A glutamate sits on a strand of our target, a DUF1488 family protein from Comamonas, and three side chains of our starting nanobody converge on it. The verdicts on binding all come from calculation, as do the structures; nothing here is measured.

Here is the target: MDQMDAGATYAMSPRRVVFEYQANNEARSAAISGDALERLTGAKDLAGAQQSLEAYRAHWQEIHGLAATKHDQGQEPVVIRVGDIPAS

And here is the starting nanobody: EVQLVESGGGLVQAGESLRLSCAASGSIFGIEREGWYRQPPGKQREGVAAIVSDGSKHYAESVKGRFAISKANAKNTVYLQMNSLRPEDTAVYYCKVIKDVRSYWGQGTQVTVSS

This is the structural model for those sequences.
């Protein structure tokens, strides 16, 4: 069963949130870029770890879904970028 | 590239303890997570314990208070101390590292807890 990753981490250069998700009985790693996270959540200026991790935690299900889609497209490693965010 | 070697598994009786070790080698800077996972017979692999880059530790609810994860940085080794073992802790235990968003897995070590 997939769940919110309480151990998600923030990294710089580039800024991103790295997380783990479950798919097909497998723990997989992925990241979402700071820009993609801002686009996805509507937040401006996610400039630090706390804000970025809170945004991840608030939207983890959609973020994990995007990661699974990119994995199915054959990407390695999976990094969710601005271009991956559906238009609302 | 990270290589992981697990050790310390075995057969024990309920109530006993084991300590698993995971020695990491290769390019070890920039690790986002070091953790232990287990796959019980006929079940999917599940997270057990992790240390993340901010130093925080995370545990599955079923092992809190019984298992402790630790790291000896000078030896590049992560440990899982497993106390008060129960038959339901029987599984193959895997070490995993996430570095640069990539996952690296150990080969797994069998832990069997008899009643």
């Amino acid at each position: 069963m997939d769940q919110m990753d309480a151990g998600a981490t923030y990294a710089m250069s580039p800024r991103r949130v790295v997380f783990e998700y479950q798919a097909n009985n497998e723990a997989r790693s992925a990241a979402i870029s700071g820009d993609a996270l801002e686009r996805l959540t509507g937040a401006k200026d996610l400039a630090g770890a706390q804000q970025s991790l809170e945004a991840y935690r608030a939207h983890w299900q959609e973020i994990h879904g995007l990661a699974a889609t990119k994995h199915d497209q054959g990407q390695e490693p999976v990094v969710i970028r601005v271009g991956d965010i559906p238009a609302s | 590239e990270v290589q992981l070697v697990e050790s310390g598994g075995g057969l024990v009786q309920a109530g006993e303890s084991l300590r698993l070790s995971c020695a990491a080698s290769g390019s070890i800077f920039g690790i986002e997570r070091e953790g232990w996972y287990r796959q019980p017979p006929g079940k999917q692999r599940e997270g057990v314990a992790a240390i993340v880059s901010d130093g925080s530790k995370h545990y599955a609810e079923s092992v809190k208070g019984r298992f402790a994860i630790s790291k000896a940085n000078a030896k590049n080794t992560v440990y899982l101390q497993m106390n008060s073992l129960r038959p339901e802790d029987t599984a193959v235990y895997y070490c995993k590292v996430i570095k640069d968003v990539r996952s690296y897995w150990g080969q797994g070590t069998q832990v069997t807890v008899s009643s």

We number straight along each chain, without an antibody scheme. That glutamate is target E20. It forms salt bridges with the binder's R33 in CDR1 and K96 in CDR3, and a hydrogen bond with framework Y37. CDR2 rests on the target around G7 and T9, while CDR3 follows the strand carrying target S29 and reaches the loop at E76 and P77.

## Mutant 1

D100M+R102A, both in CDR3, is predicted to be severely damaging. Position 100 only grazes the target before and after. Alanine at 102, however, gives up arginine's salt bridge to target E76 and its packing against P77, the likelier cost.

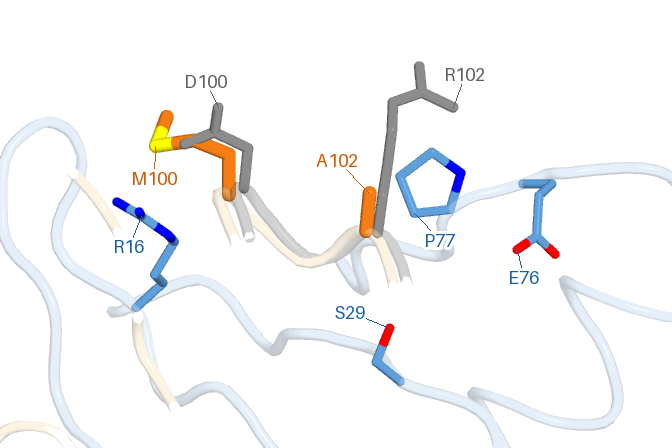
R102A and D100M near target R16, E76 and P77, with old side chains gray, new ones orange and target residues blue. The close-ups each come from a single predicted structure, whose polar contacts are dashed; the text goes by what most predictions agree on, which may be fewer bonds.

## Mutant 2

With R102N+S103Y, computed binding falls steeply. Short, neutral asparagine loses the bridge to target E76, and tyrosine trades serine's hydrogen bond to target S29 for packing on R28 and S29. Binder D100 gains a bridge to target R16, but E32 loses its own, and R33 loses the one to target E20.

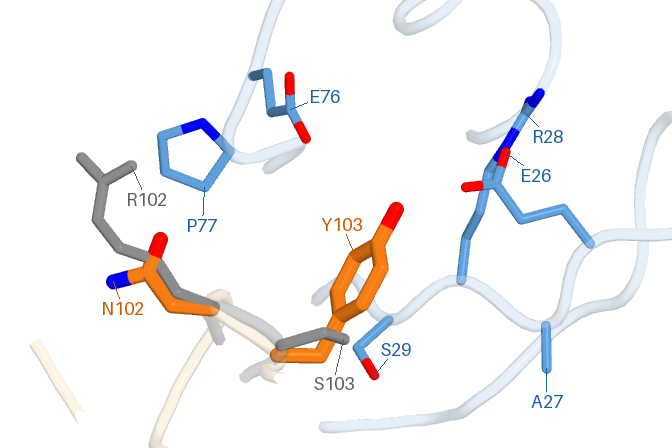
S103Y and R102N near target R28, S29, E76 and P77.

## Mutant 3

D100R+V101H sends computed binding far down, and the complex cannot be modelled reliably. Binder V101 normally makes a backbone hydrogen bond to target S29 and nestles against A30, A31 and P77. A polar ring may fit poorly there, though the charge reversal at 100 could also matter.

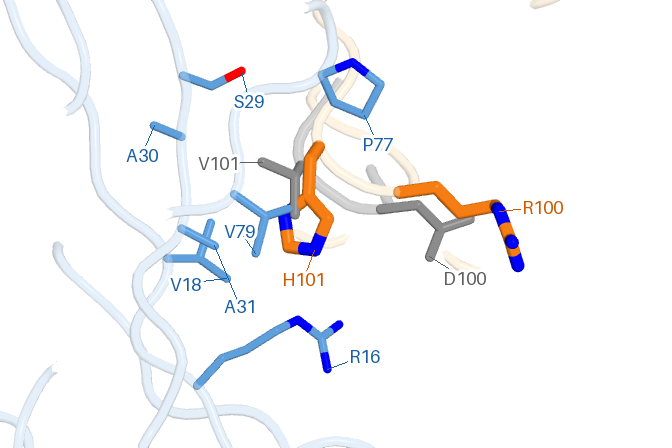
V101H and D100R near target R16, A30, A31 and P77.

## Mutant 4

F29S+E32D+V52T is predicted to be advantageous and becomes the best design so far. In CDR1, position 29 has no lasting contact either way, and the shorter D32 stays on target V18 but loses the bridge to R16. In CDR2, threonine covers target G7 and T9 as valine does. These contacts leave the gain unexplained.

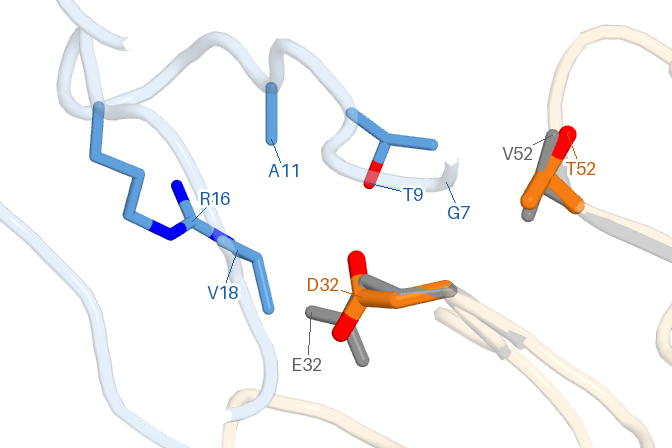
E32D and V52T near target G7, T9, R16 and V18.

## Mutant 5

R33T+S103D is predicted to be very damaging. No trustworthy pose emerges, so we reason from what is removed. Threonine has neither the charge nor the reach for arginine's bridges to target D5 and E20, but we cannot separate that from the swap at 103.

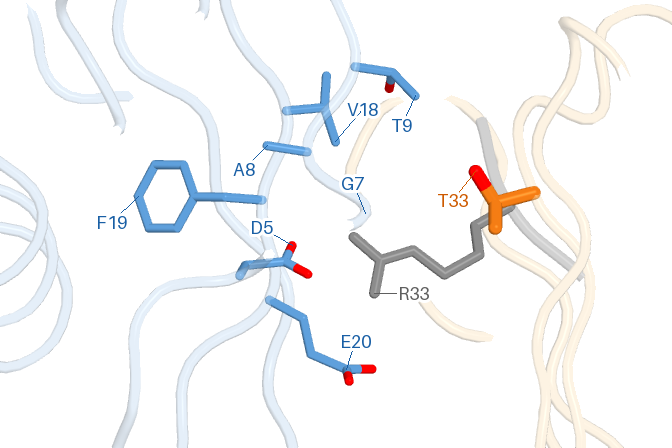
R33T laid onto the earlier design's pose, near target D5, G7 and E20.

## Mutant 6

Computed binding goes down with D32M+R102Y. Methionine touches target T9 as well as V18, and tyrosine keeps target P77 but cannot form the salt bridge to E76. New bridges appear elsewhere, yet binder V101 loses its backbone bond to target S29, suggesting that CDR3 sits less snugly.

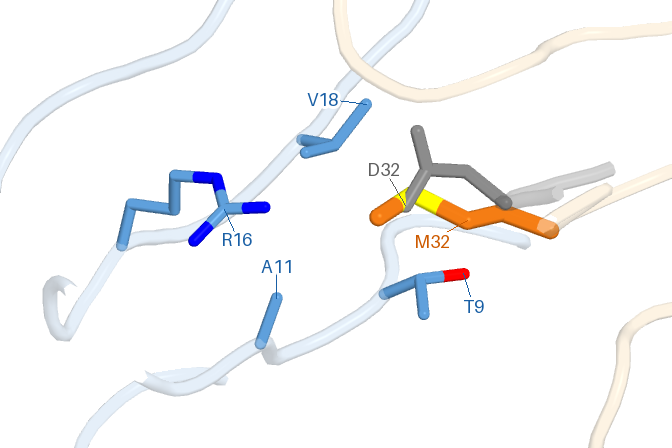
D32M near target T9, R16 and V18.

## Mutant 7

For I28T+S56N, computed binding goes up, and we carry both swaps forward. Neither position, in CDR1 and CDR2 respectively, holds on to the target before or after. Binder R102 adds packing against target E76, so the benefit may be indirect.

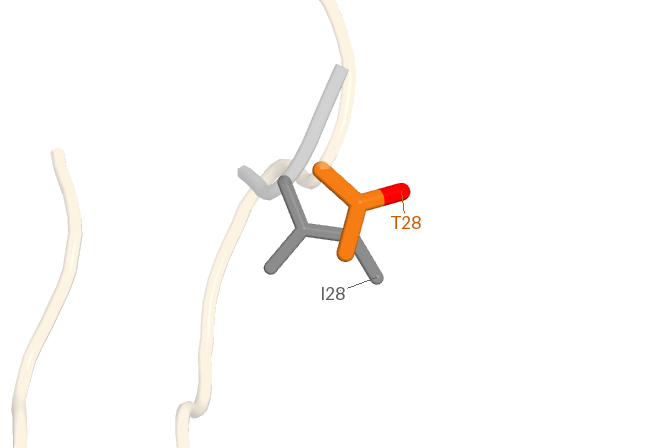
I28T, with no target residue close enough to draw.

## Mutant 8

D32S+S103D is predicted to be advantageous, giving a new best design so far. Serine at 32 keeps the contact with target V18. Aspartate at 103 hydrogen-bonds to both the side chain and backbone of target S29 and lies against R28, whose positive charge plausibly suits it. Binder D54 also settles on target T9. This result points to R33T as the trouble in mutant 5.

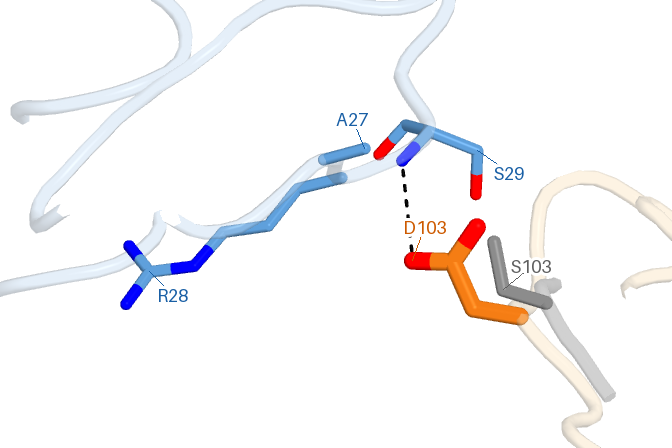
S103D beside target A27, R28 and S29.

## Mutant 9

S32A+S53G+D54Y lowers computed binding sharply. Tyrosine stays on target T9 and adds a hydrogen bond to the Y10 backbone, but A32 only brushes target V18, G53 makes no stable contact, and binder T52 leaves T9. One new bond apparently cannot make up for looser seating of CDR1 and CDR2.

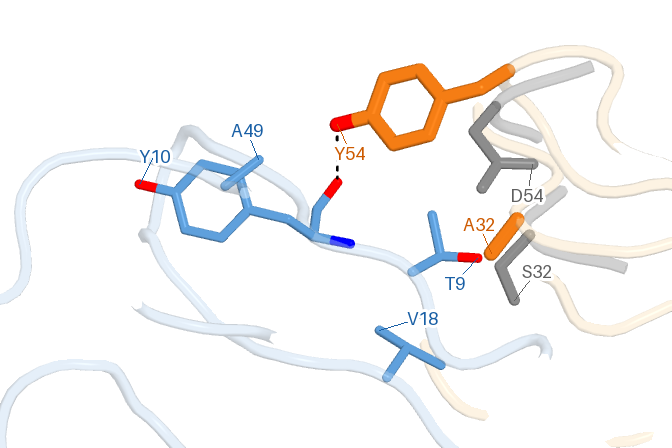
D54Y and S32A near target T9, Y10 and V18.

## Mutant 10

R33F+D103T is predicted to do heavy damage, and its pose is too uncertain to read. Phenylalanine offers no charge to target D5 and E20, while threonine removes the carboxylate that engages target S29. Either loss could contribute.

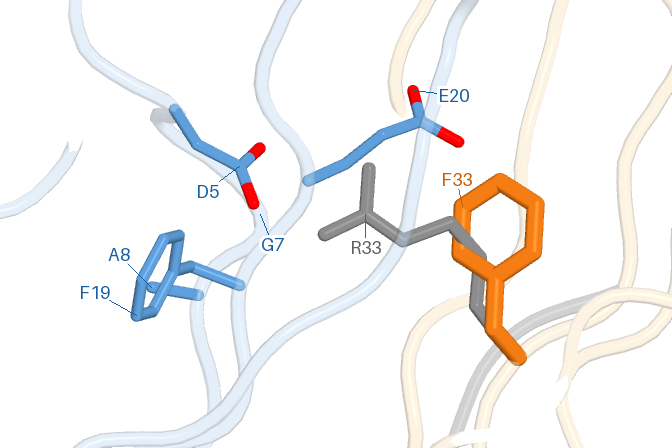
R33F laid onto the earlier design's pose, near target D5, G7 and E20.

## Mutant 11

R33K+I98V brings computed binding down. Lysine keeps the bridge to target E20 but loses D5 and G7, probably because one amino group cannot span what arginine's broad guanidinium does. In CDR3, the smaller V98 hardly reaches target S29, and binder K96 and V101 lose their bonds to that strand's backbone.

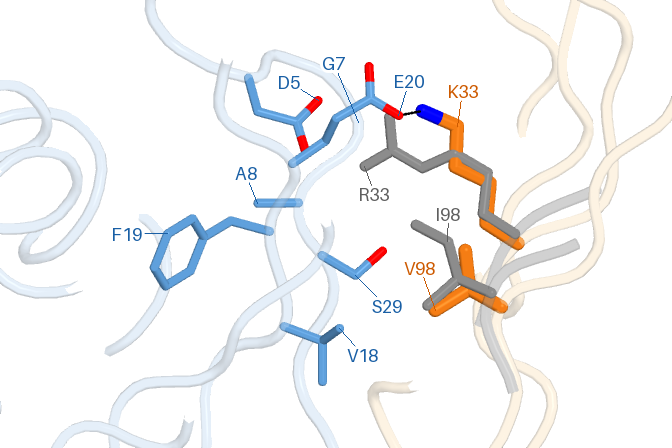
R33K and I98V near target D5, G7, E20 and S29.

## Mutant 12

A large drop in computed binding follows S53R+K96R. Arginine at 53 packs against target T9 and A11 but brings its charge close to target R16, where we would expect repulsion. Arginine at 96 still bridges to target E20, yet loses lysine's bond to the A27 backbone. Keeping the charge need not keep the geometry.

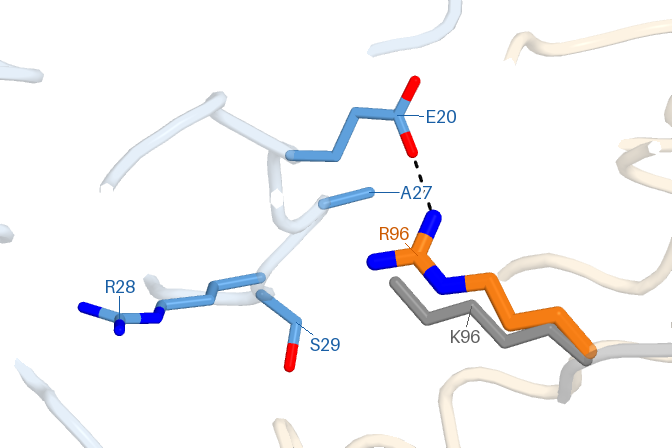
K96R near target E20, A27 and S29.

## Mutant 13

T28I+D103S, which restores two starting residues, is predicted to be damaging. Position 28 remains out of contact. Serine at 103 keeps one hydrogen bond to target S29 but loses the backbone bond and the packing on R28, which supports a role for the aspartate.

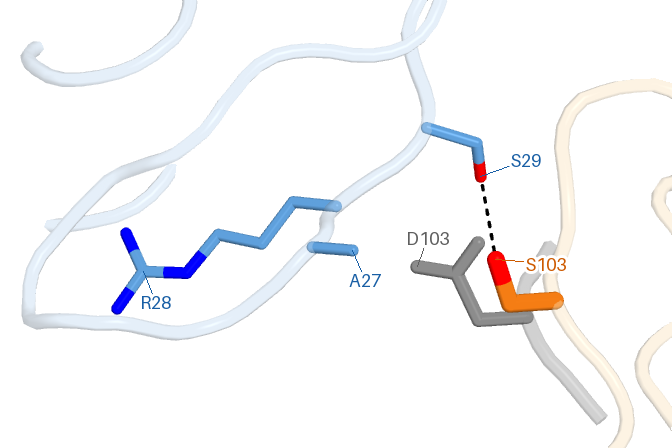
D103S beside target A27, R28 and S29.

## Mutant 14

With R33Y+T52V+D100Y, computed binding plunges, and no dependable complex results. Valine at 52 is compatible with the starting interface, and D100 scarcely meets the target. Suspicion therefore falls on removing R33's charge from target D5 and E20, although a bulky ring at 100 might also interfere.

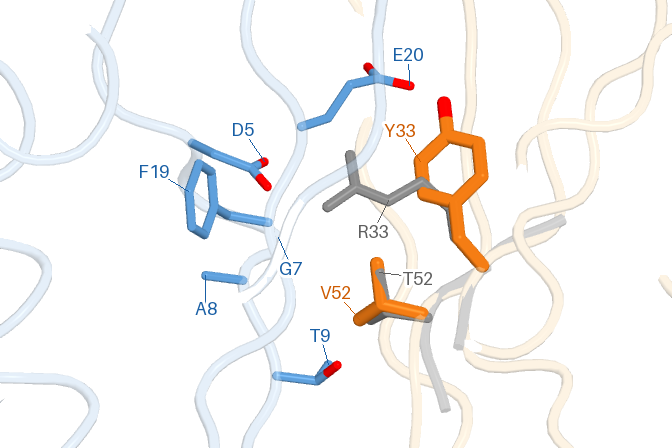
R33Y and T52V laid onto the earlier design's pose, near target D5, G7, T9 and E20.

## Mutant 15

T52S+V101I+D103N looks chemically conservative and is predicted to be strongly damaging. Isoleucine keeps all of valine's contacts. Serine trades packing on target G7 and T9 for a bond to the G7 backbone, and neutral asparagine keeps just one bond to target S29 and leaves R28. Those two swaps seem the likelier causes.

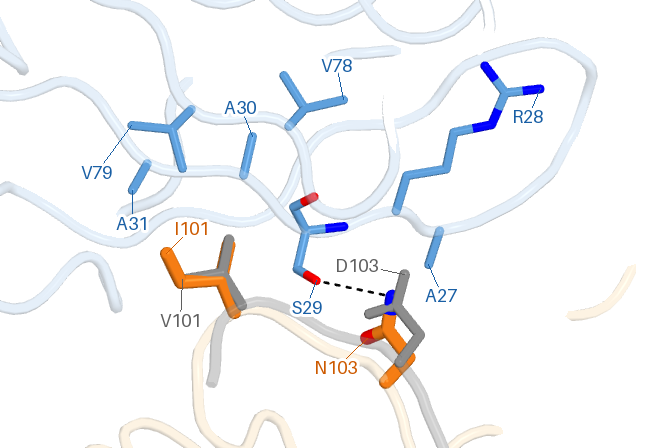
V101I and D103N near target R28, S29, A30 and A31.

## Mutant 16

Computed binding goes far down for R33N+D54L+V101T, with no credible pose. Asparagine cannot replace the salt bridges to target D5 and E20. Leucine also changes the residue resting on target T9, and threonine puts a hydroxyl into the nonpolar patch at target A30, A31 and P77, so the blame may be shared.

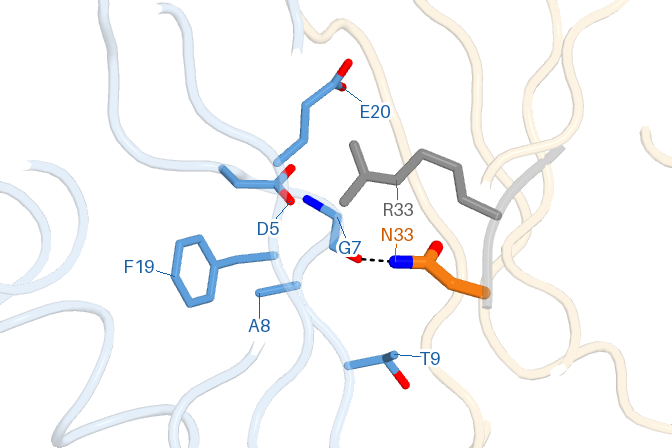
R33N near target D5, G7 and E20.

## Mutant 17

E34Q+N56T+D103S is predicted to be highly damaging. Serine again loses target R28 and the S29 backbone bond. The drop is larger than in mutant 13, hinting that the swaps at 34 in CDR1 or 56 in CDR2 matter too, though neither makes a steady contact that would explain it.

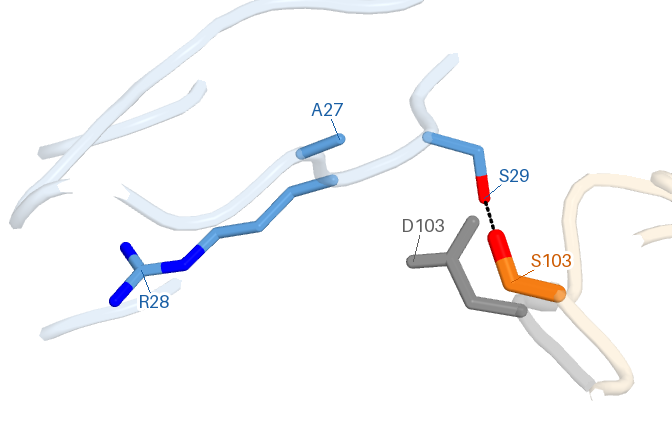
D103S next to target A27, R28 and S29.

## Mutant 18

D100E+D103E lengthens two acids, and computed binding goes down a long way. E100 has no persistent partner. E103 keeps the packing and the backbone bond but loses the other hydrogen bond to target S29, and binder K96 and Q44 lose their bonds to target A27 and N25. The extra methylene at 103 may disturb the fit along this strand.

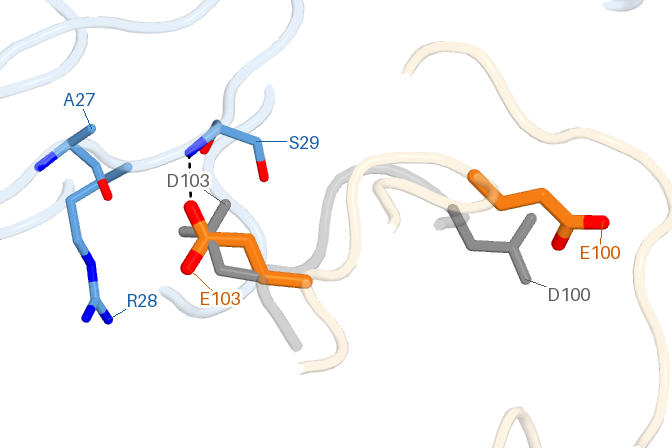
D103E and D100E near target A27, R28 and S29.

## The design and its target

Our overall best is mutant 8, which carries I28T+F29S+E32S+V52T+S56N+S103D relative to the start. Its modelled interface is confident, and its predicted binding is far better than the starting nanobody's.

Here is its sequence: EVQLVESGGGLVQAGESLRLSCAASGSTSGISREGWYRQPPGKQREGVAAITSDGNKHYAESVKGRFAISKANAKNTVYLQMNSLRPEDTAVYYCKVIKDVRDYWGQGTQVTVSS

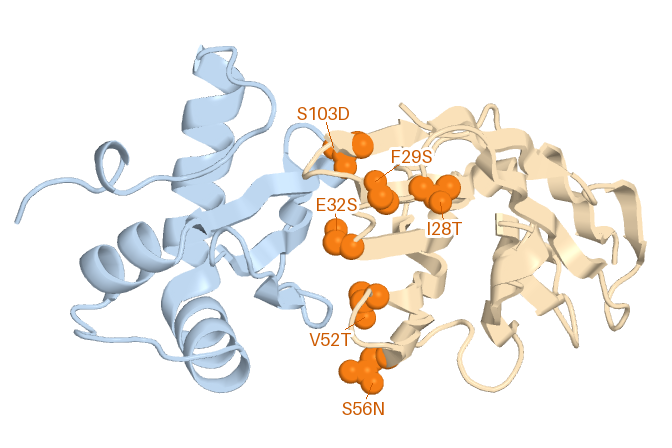
The whole final complex, with the target pale blue, the binder pale orange and side chains that differ from the start as orange spheres.

So what does this target want? Because the swaps come in groups, each preference is an inference. The predictions favor arginine at binder position 33, spanning target D5, G7 and E20, with K96 and Y37 completing the cluster around E20. Along CDR3 they favor nonpolar I98 and V101 against the strand from target S29 to A31, arginine at 102 for target E76, and aspartate at 103 for target R28 and S29. Small polar residues suit the other side: S32 on target V18, and T52 and D54 on target T9.

The predictions argue against removing the charge at 33, 102 or 103, and against placing an arginine at 53, near target R16. Even exchanging lysine and arginine at 33 or 96, or lengthening the acid at 103, accompanies weaker computed binding. This site appears to want the right charge at the right reach.